Engineer: How does a small helical binder grip a surface that mixes hydrophobic side chains, charged groups and exposed loop backbone? That is the problem at this site on a bacterial Nudix hydrolase domain-containing protein.

The target: MKSYIQTLREKIGTSLLLCPSVAAAILDSDGRILLQEKTSGEGWSLPAGAIEPGEMPAEALVREVMEETGYPVSIETILGVFGGKEFRHTYPNGDRVEYVVTLFRCRIIGCQTAITDGETKSLRYFSQAHMPPLGLPYPIALLFGDNSNGDRSSDAPSMPRR

The starting 94-residue minibinder: MDFSKAKRKLTKKEKKLIYAGVSLLIVTLMEKDPKEKERNLKKLVKVFSLNLDEFAFEVLLSFVEERAKERGVDEKETKEFVEEARKLFKEAKQ

Predicted structure:
Amino acid sequence: MKSYIQTLREKIGTSLLLCPSVAAAILDSDGRILLQEKTSGEGWSLPAGAIEPGEMPAEALVREVMEETGYPVSIETILGVFGGKEFRHTYPNGDRVEYVVTLFRCRIIGCQTAITDGETKSLRYFSQAHMPPLGLPYPIALLFGDNSNGDRSSDAPSMPRR
Amino acid sequence: MDFSKAKRKLTKKEKKLIYAGVSLLIVTLMEKDPKEKERNLKKLVKVFSLNLDEFAFEVLLSFVEERAKERGVDEKETKEFVEEARKLFKEAKQ
Repeated sequence: MKSYIQTLREKIGTSLLLCPSVAAAILDSDGRILLQEKTSGEGWSLPAGAIEPGEMPAEALVREVMEETGYPVSIETILGVFGGKEFRHTYPNGDRVEYVVTLFRCRIIGCQTAITDGETKSLRYFSQAHMPPLGLPYPIALLFGDNSNGDRSSDAPSMPRR
Repeated sequence: MDFSKAKRKLTKKEKKLIYAGVSLLIVTLMEKDPKEKERNLKKLVKVFSLNLDEFAFEVLLSFVEERAKERGVDEKETKEFVEEARKLFKEAKQ
């Protein structure tokens, strides 16, 4: 069975696709953030993925985290919603995507299960000082938490970008 | 979710776990791989058994049934899933 995204690609080719997505910021007790290493060699990323038809964003979030990390999580809050031209990516095959990402603060609530996502090479926690490049320009301070609460704007892109 | 139908007042901690639990169990119910579905269900029910009593777990299951219907899951499949979850919960409480 073809996925929803595959079905769309058959109709639009490589044209720009707006992709409603979710991402998880998960901190350990030392304030380090959980990242996944992609088997594709694309480096490190937050646990993240597309929302499927009929899914609530919360359902998509917990599904993607479980598939990619094996952890059951609960959502504590929404850190922000991001999008616009800075959240565009062109894949090697020419497919263009612009992500609209709801970023959630999450807490692990149970033991790790088997990782079923073949795209995850490894999982690692990183301190803010040692953050690797991420593929999307999240405000890094926002990922690390409550000490940046003085910036309540979330820095989410809004209306027109020039 | 409408918790007003519950026979007793649920704590804030119980409500938060039920909230997370509905999403987690729906994702598990809709898992296509039967082995992964069973594995994930067992682990989730263990988490619930450590944090909810039977009453609160039944509230969780009732919301799962409601949400499964909204997602268009077959009612027989949902009932079988909920019955297995209930069985696992009772086993974990022993």

Analyst: All structures and outcomes here come from prediction, not measurement. Each trial alters the parent, meaning the best binder so far.

Engineer: Is binding enhanced by Ala20Phe with Ile26Asn?

Analyst: No, it is predicted to diminish. Both sit in the binder's first helix, where Ala20 rests against target Ser74 and Ile26 grazes target Glu59. The variant has no reliable pose. The ring may crowd the target's strand, or asparagine may weaken the helix.

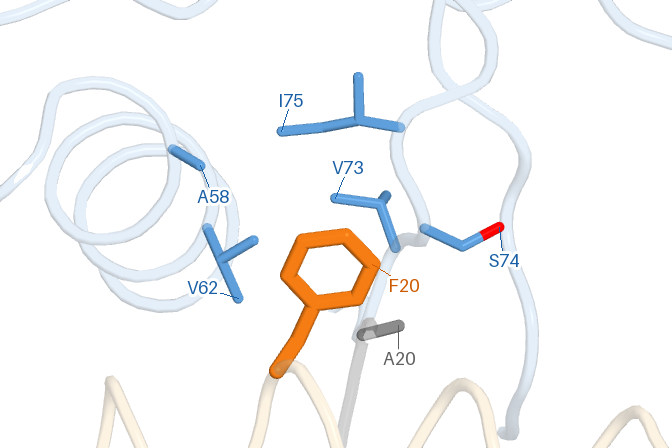
Ala20Phe near target Ser74 and Ile75, with the old side chain gray, the new one orange and target residues blue. Only one of the repeated predictions is pictured each time, with dashes for its possible hydrogen bonds; the description keeps to bonds found in a majority of the models.

Engineer: True or false: Glu36Asp with Arg71Glu binds less tightly than the parent.

Analyst: True, as modelled. Glu36, in the second helix, has no steady contact. Arg71, in the third, lies against target Gly54 and Glu55 and forms a salt bridge with Glu59. No dependable pose emerges, plausibly because the new glutamate faces like charges.

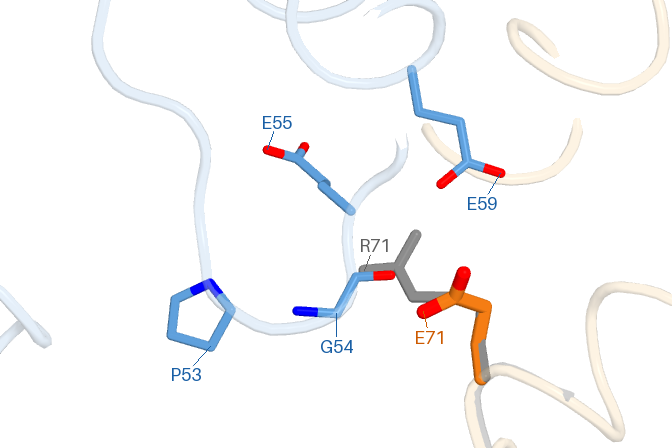
Arg71Glu beside target Glu55 and Glu59.

Engineer: Suppose Leu24Lys, Arg39Leu and Arg67Gln are introduced. What happens?

Analyst: Predicted binding weakens, and the placement becomes uncertain. In the parent, Leu24 covers target Val62 and Pro72, and Arg39 brushes Ala114. Binder Arg67 meets target Met56, hydrogen-bonds to the Gly54 backbone and pairs with Glu59. Burying a charge or losing that salt bridge could each be costly.

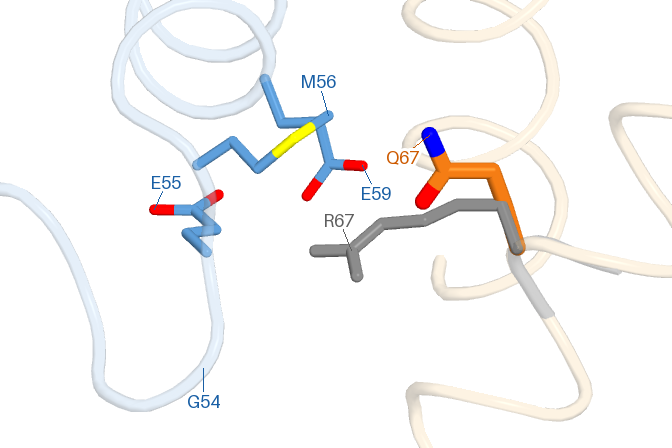
Arg67Gln with target Gly54, Met56 and Glu59.

Engineer: Is Ser23Pro with Asn40Gly likely to gain or lose affinity?

Analyst: It is expected to lose affinity. Ser23 sits against target Glu59, while Asn40 skims target Met66 and Thr113. Proline and glycine both tend to destabilize helices, which may explain the lack of a settled pose.

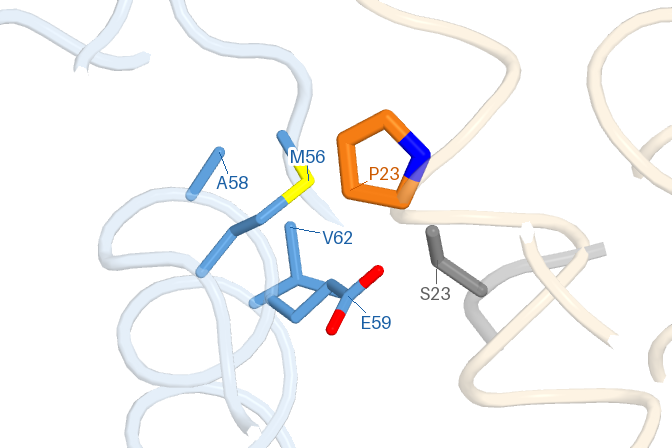
Ser23Pro near target Ala58 and Glu59.

Engineer: True or false: Lys43Gln costs some binding.

Analyst: False; predicted binding rises, and this becomes the parent. The second-helix residue keeps its contact with target Thr113, but its backbone hydrogen bond moves from target Gln112 to Cys111. A shorter, neutral amide seems to suit this loop better.

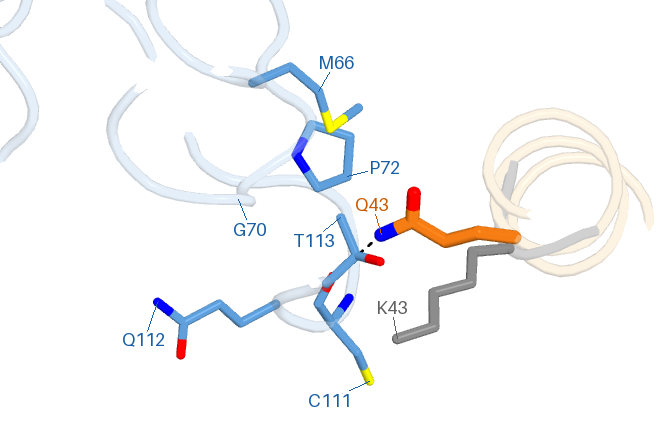
Lys43Gln beside target Cys111, Gln112 and Thr113.

Engineer: Is binding gained or reduced with Arg67His?

Analyst: Sharply reduced, in the prediction, with no credible pose. Shorter and mostly uncharged, histidine probably cannot bridge the target's Gly54 backbone and Glu59 as arginine does. This single substitution shows how much rests on Arg67.

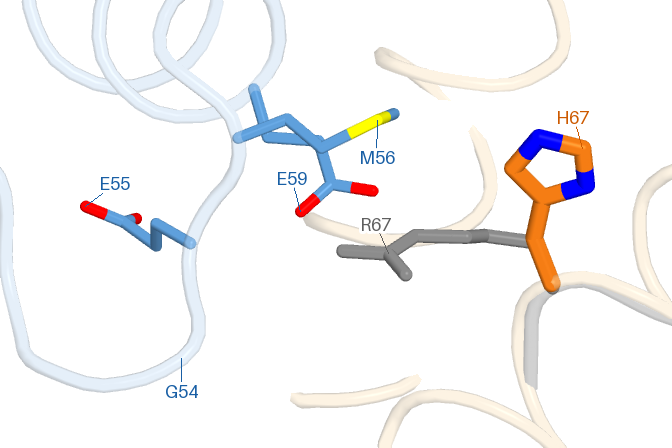
Arg67His with target Gly54, Met56 and Glu59.

Engineer: Does Leu24Ile enhance binding?

Analyst: No, computed binding diminishes. Leucine spans target Val62 and Pro72, whereas the isoleucine variant cannot be placed reliably. Branching nearer the backbone may fit less well in this parent.

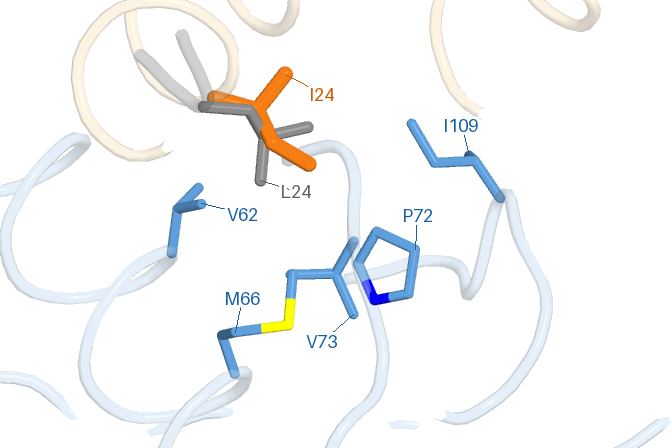
Leu24Ile near target Val62 and Pro72.

Engineer: True or false: Ile26Arg with Val47Asn binds less tightly.

Analyst: True, and the predicted loss is large. Ile26 only grazes target Glu59, but Val47, in the second helix, meets target Ile109. The pose is unresolved; a polar amide may be a poor partner for that hydrophobic side chain, though Arg26 could contribute.

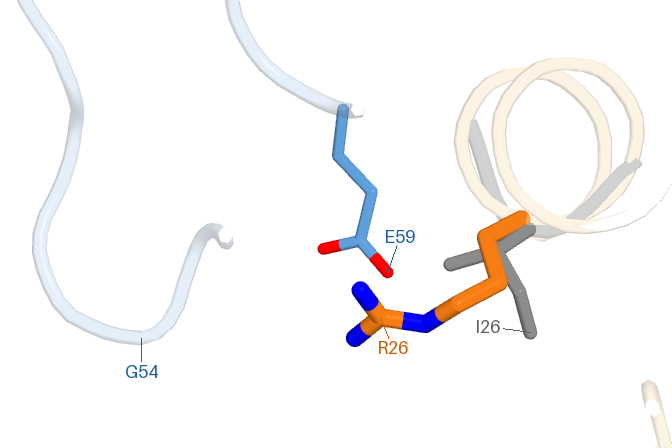
Ile26Arg near target Gly54 and Glu59.

Engineer: What happens with Val27Tyr and Val47Gln?

Analyst: Binding would probably weaken. Val27, in the first helix, nestles against target Glu59 and Arg63, where tyrosine may be too bulky. Glutamine again offers target Ile109 a polar neighbor. Without a trustworthy pose, either could be responsible.

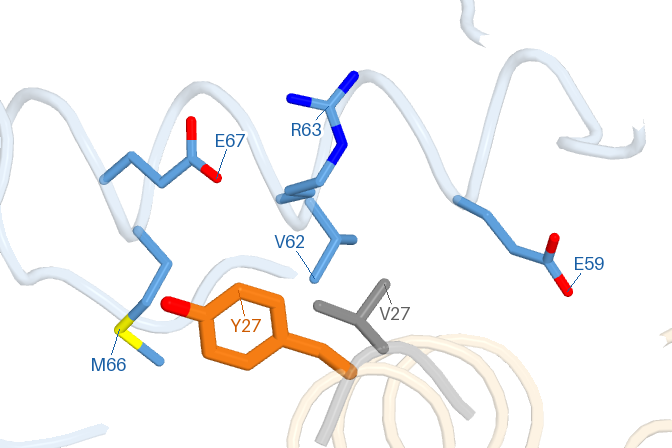
Val27Tyr near target Glu59, Val62 and Arg63.

Engineer: Is Leu17Asp likely to gain or lose affinity?

Analyst: It gains predicted affinity and is carried forward. Leu17, in the first helix, brushes target Ile109; aspartate makes no steady contact. Elsewhere, binder Val27 gains target Val62, Arg39 gains Thr113, and Gln43 gains Gly110. The benefit may be indirect, through a small shift in seating.

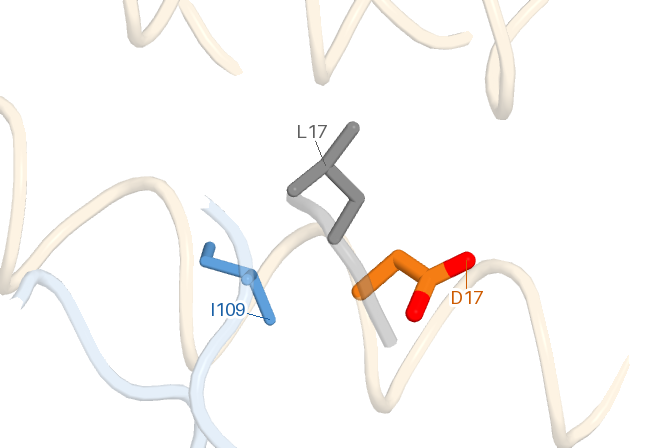
Leu17Asp near target Ile109.

Engineer: True or false: Ala20Glu, Leu24Ile and Val47Ile together cost binding.

Analyst: False; modelled binding improves, and all three are kept. Position 20, now just brushing target Ser74, adds light contact with Ile75. Ile24 keeps target Val62 but gives up Pro72, which binder Leu44 picks up. Ile47 lightly touches target Gly110 as well as Ile109, and binder Ser23 gains target Ala58. Leu24Ile alone sets back an earlier parent, so either its effect depends on context or its companions outweigh it.

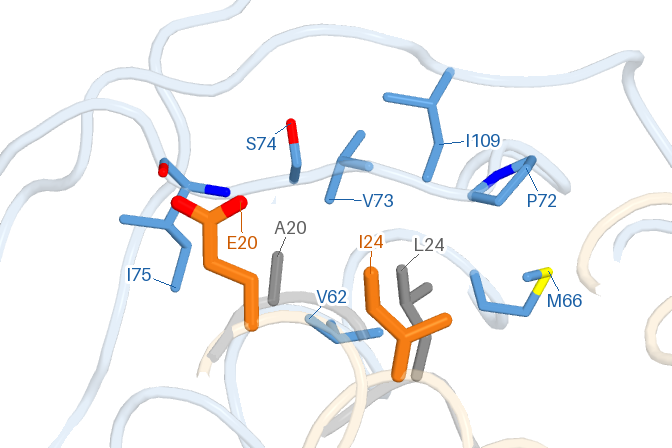
Leu24Ile and Ala20Glu near target Val62, Pro72, Ser74 and Ile75.

Engineer: Is binding gained or reduced with Ser23Tyr, Ile26Trp and Arg71Asp?

Analyst: Greatly reduced, by prediction, with no convincing pose. Ser23 fits against target Ala58 and Glu59, with Ile26 at the margin, so two large rings may crowd that helix. Aspartate also puts negative charge where Arg71 pairs with target Glu59.

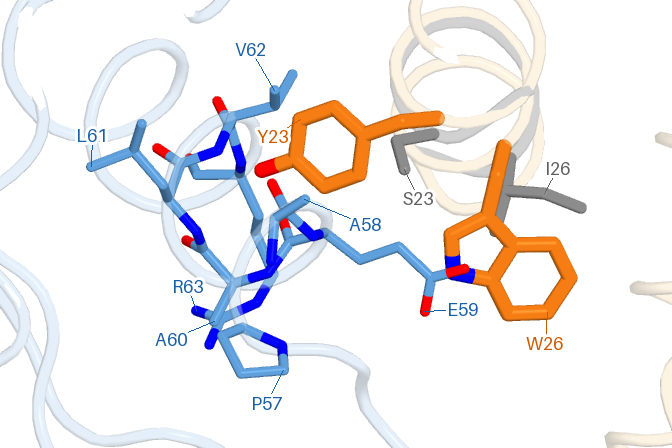
Ser23Tyr and Ile26Trp near target Ala58 and Glu59.

Engineer: Is binding enhanced by Glu36Lys?

Analyst: No, it is essentially unaltered in the model, so the parent stays. Glu36 now lies against target Ala114 and hydrogen-bonds to its backbone. Lysine also bonds to that backbone and meets target Met66. The sign of the charge seems to matter little here.

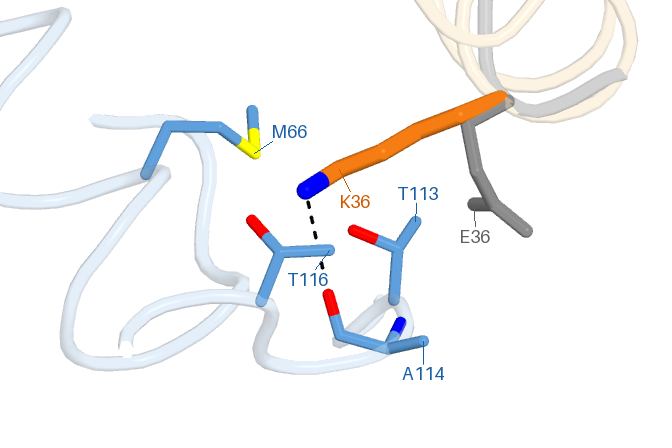
Glu36Lys with target Met66 and Ala114.

Engineer: True or false: Glu20Ala, Ser62Asp and Arg71His together bind less tightly.

Analyst: True, far less tightly as computed, and no pose is secure. Glu20 only skims target Ser74 and Ile75, and binder Ser62, in the third helix, has no steady contact. Losing Arg71's salt bridge to target Glu59 is the likeliest cause, though it is not isolated.

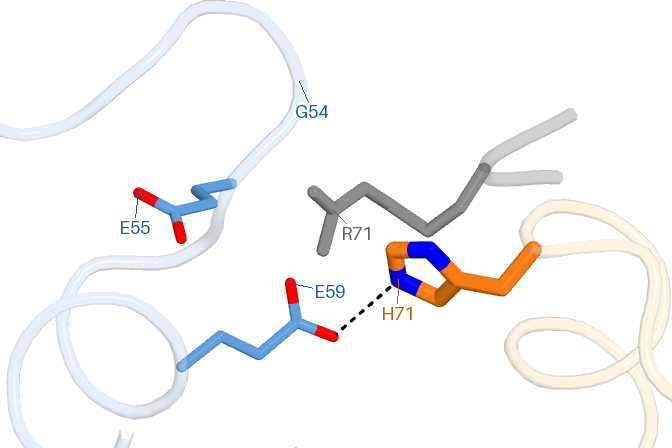
Arg71His beside target Gly54, Glu55 and Glu59.

Engineer: Suppose Tyr19Lys and Glu36Leu are introduced. What follows?

Analyst: Predicted binding improves greatly, and both enter the parent. Position 19, in the first helix, has no steady contact before or after. Leu36 stays against target Ala114 but loses the backbone hydrogen bond. A nonpolar side chain may be easier to bury there, but the contacts do not explain so large a gain, and Lys19 may share the credit.

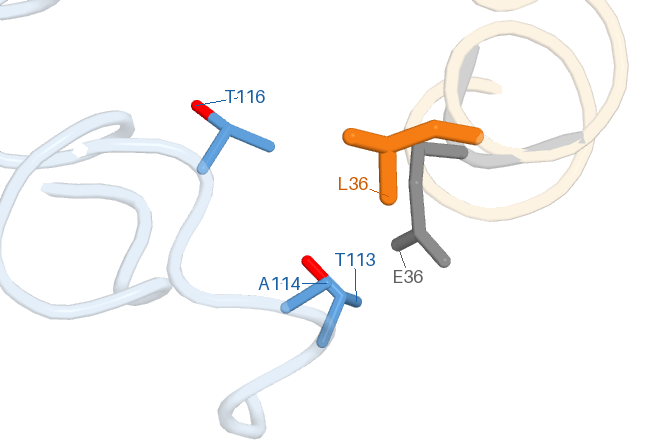
Glu36Leu near target Thr113, Ala114 and Thr116.

Engineer: Do Val27Asn, Gln43Thr and Arg67Thr gain or lose affinity?

Analyst: They are expected to lose a great deal, leaving no reliable pose. Val27 sits among target Glu59, Val62 and Arg63, where asparagine offers less nonpolar surface. Threonine is probably too short to keep Gln43's bond to target Cys111, and cannot replace Arg67's salt bridge.

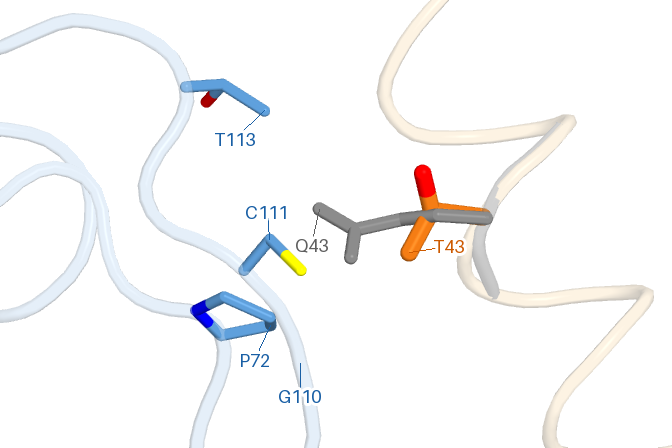
Gln43Thr near target Gly110 and Cys111.

Engineer: Which design comes out best?

Analyst: The one carrying Leu17Asp, Tyr19Lys, Ala20Glu, Leu24Ile, Glu36Leu, Lys43Gln and Val47Ile. It is predicted to bind far better than the start, with a confidently modelled interface.

Its sequence: MDFSKAKRKLTKKEKKDIKEGVSILIVTLMEKDPKLKERNLKQLVKIFSLNLDEFAFEVLLSFVEERAKERGVDEKETKEFVEEARKLFKEAKQ

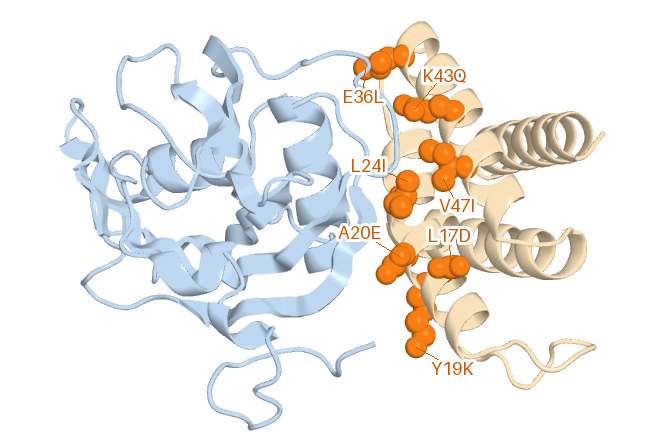
The final complex, with the target pale blue, the binder pale orange and side chains that differ from the start as orange spheres.

Engineer: What does this target want from a binder?

Analyst: The predictions favor arginines at binder positions 67 and 71, both pairing with target Glu59 and bonding to the Gly54 backbone. The evidence is most direct for Arg67. In the middle, they favor small Ser23 against target Ala58 and Glu59, aliphatic Ile24 and Val27 against Val62, and Leu44 against Pro72.

Along the target's loop, they favor polar partners: binder Gln43 for the Cys111 backbone, and Arg39 and Asn40 for Thr113. Leu36 against target Ala114 and a hydrophobic residue at 47 accompany the gains, though neither is tested alone.

They disfavor replacing either arginine and, more tentatively, aromatic bulk at 20, 23 or 27, charge at 24, polar amides at 27 or 47, and helix breakers within the contacting helices.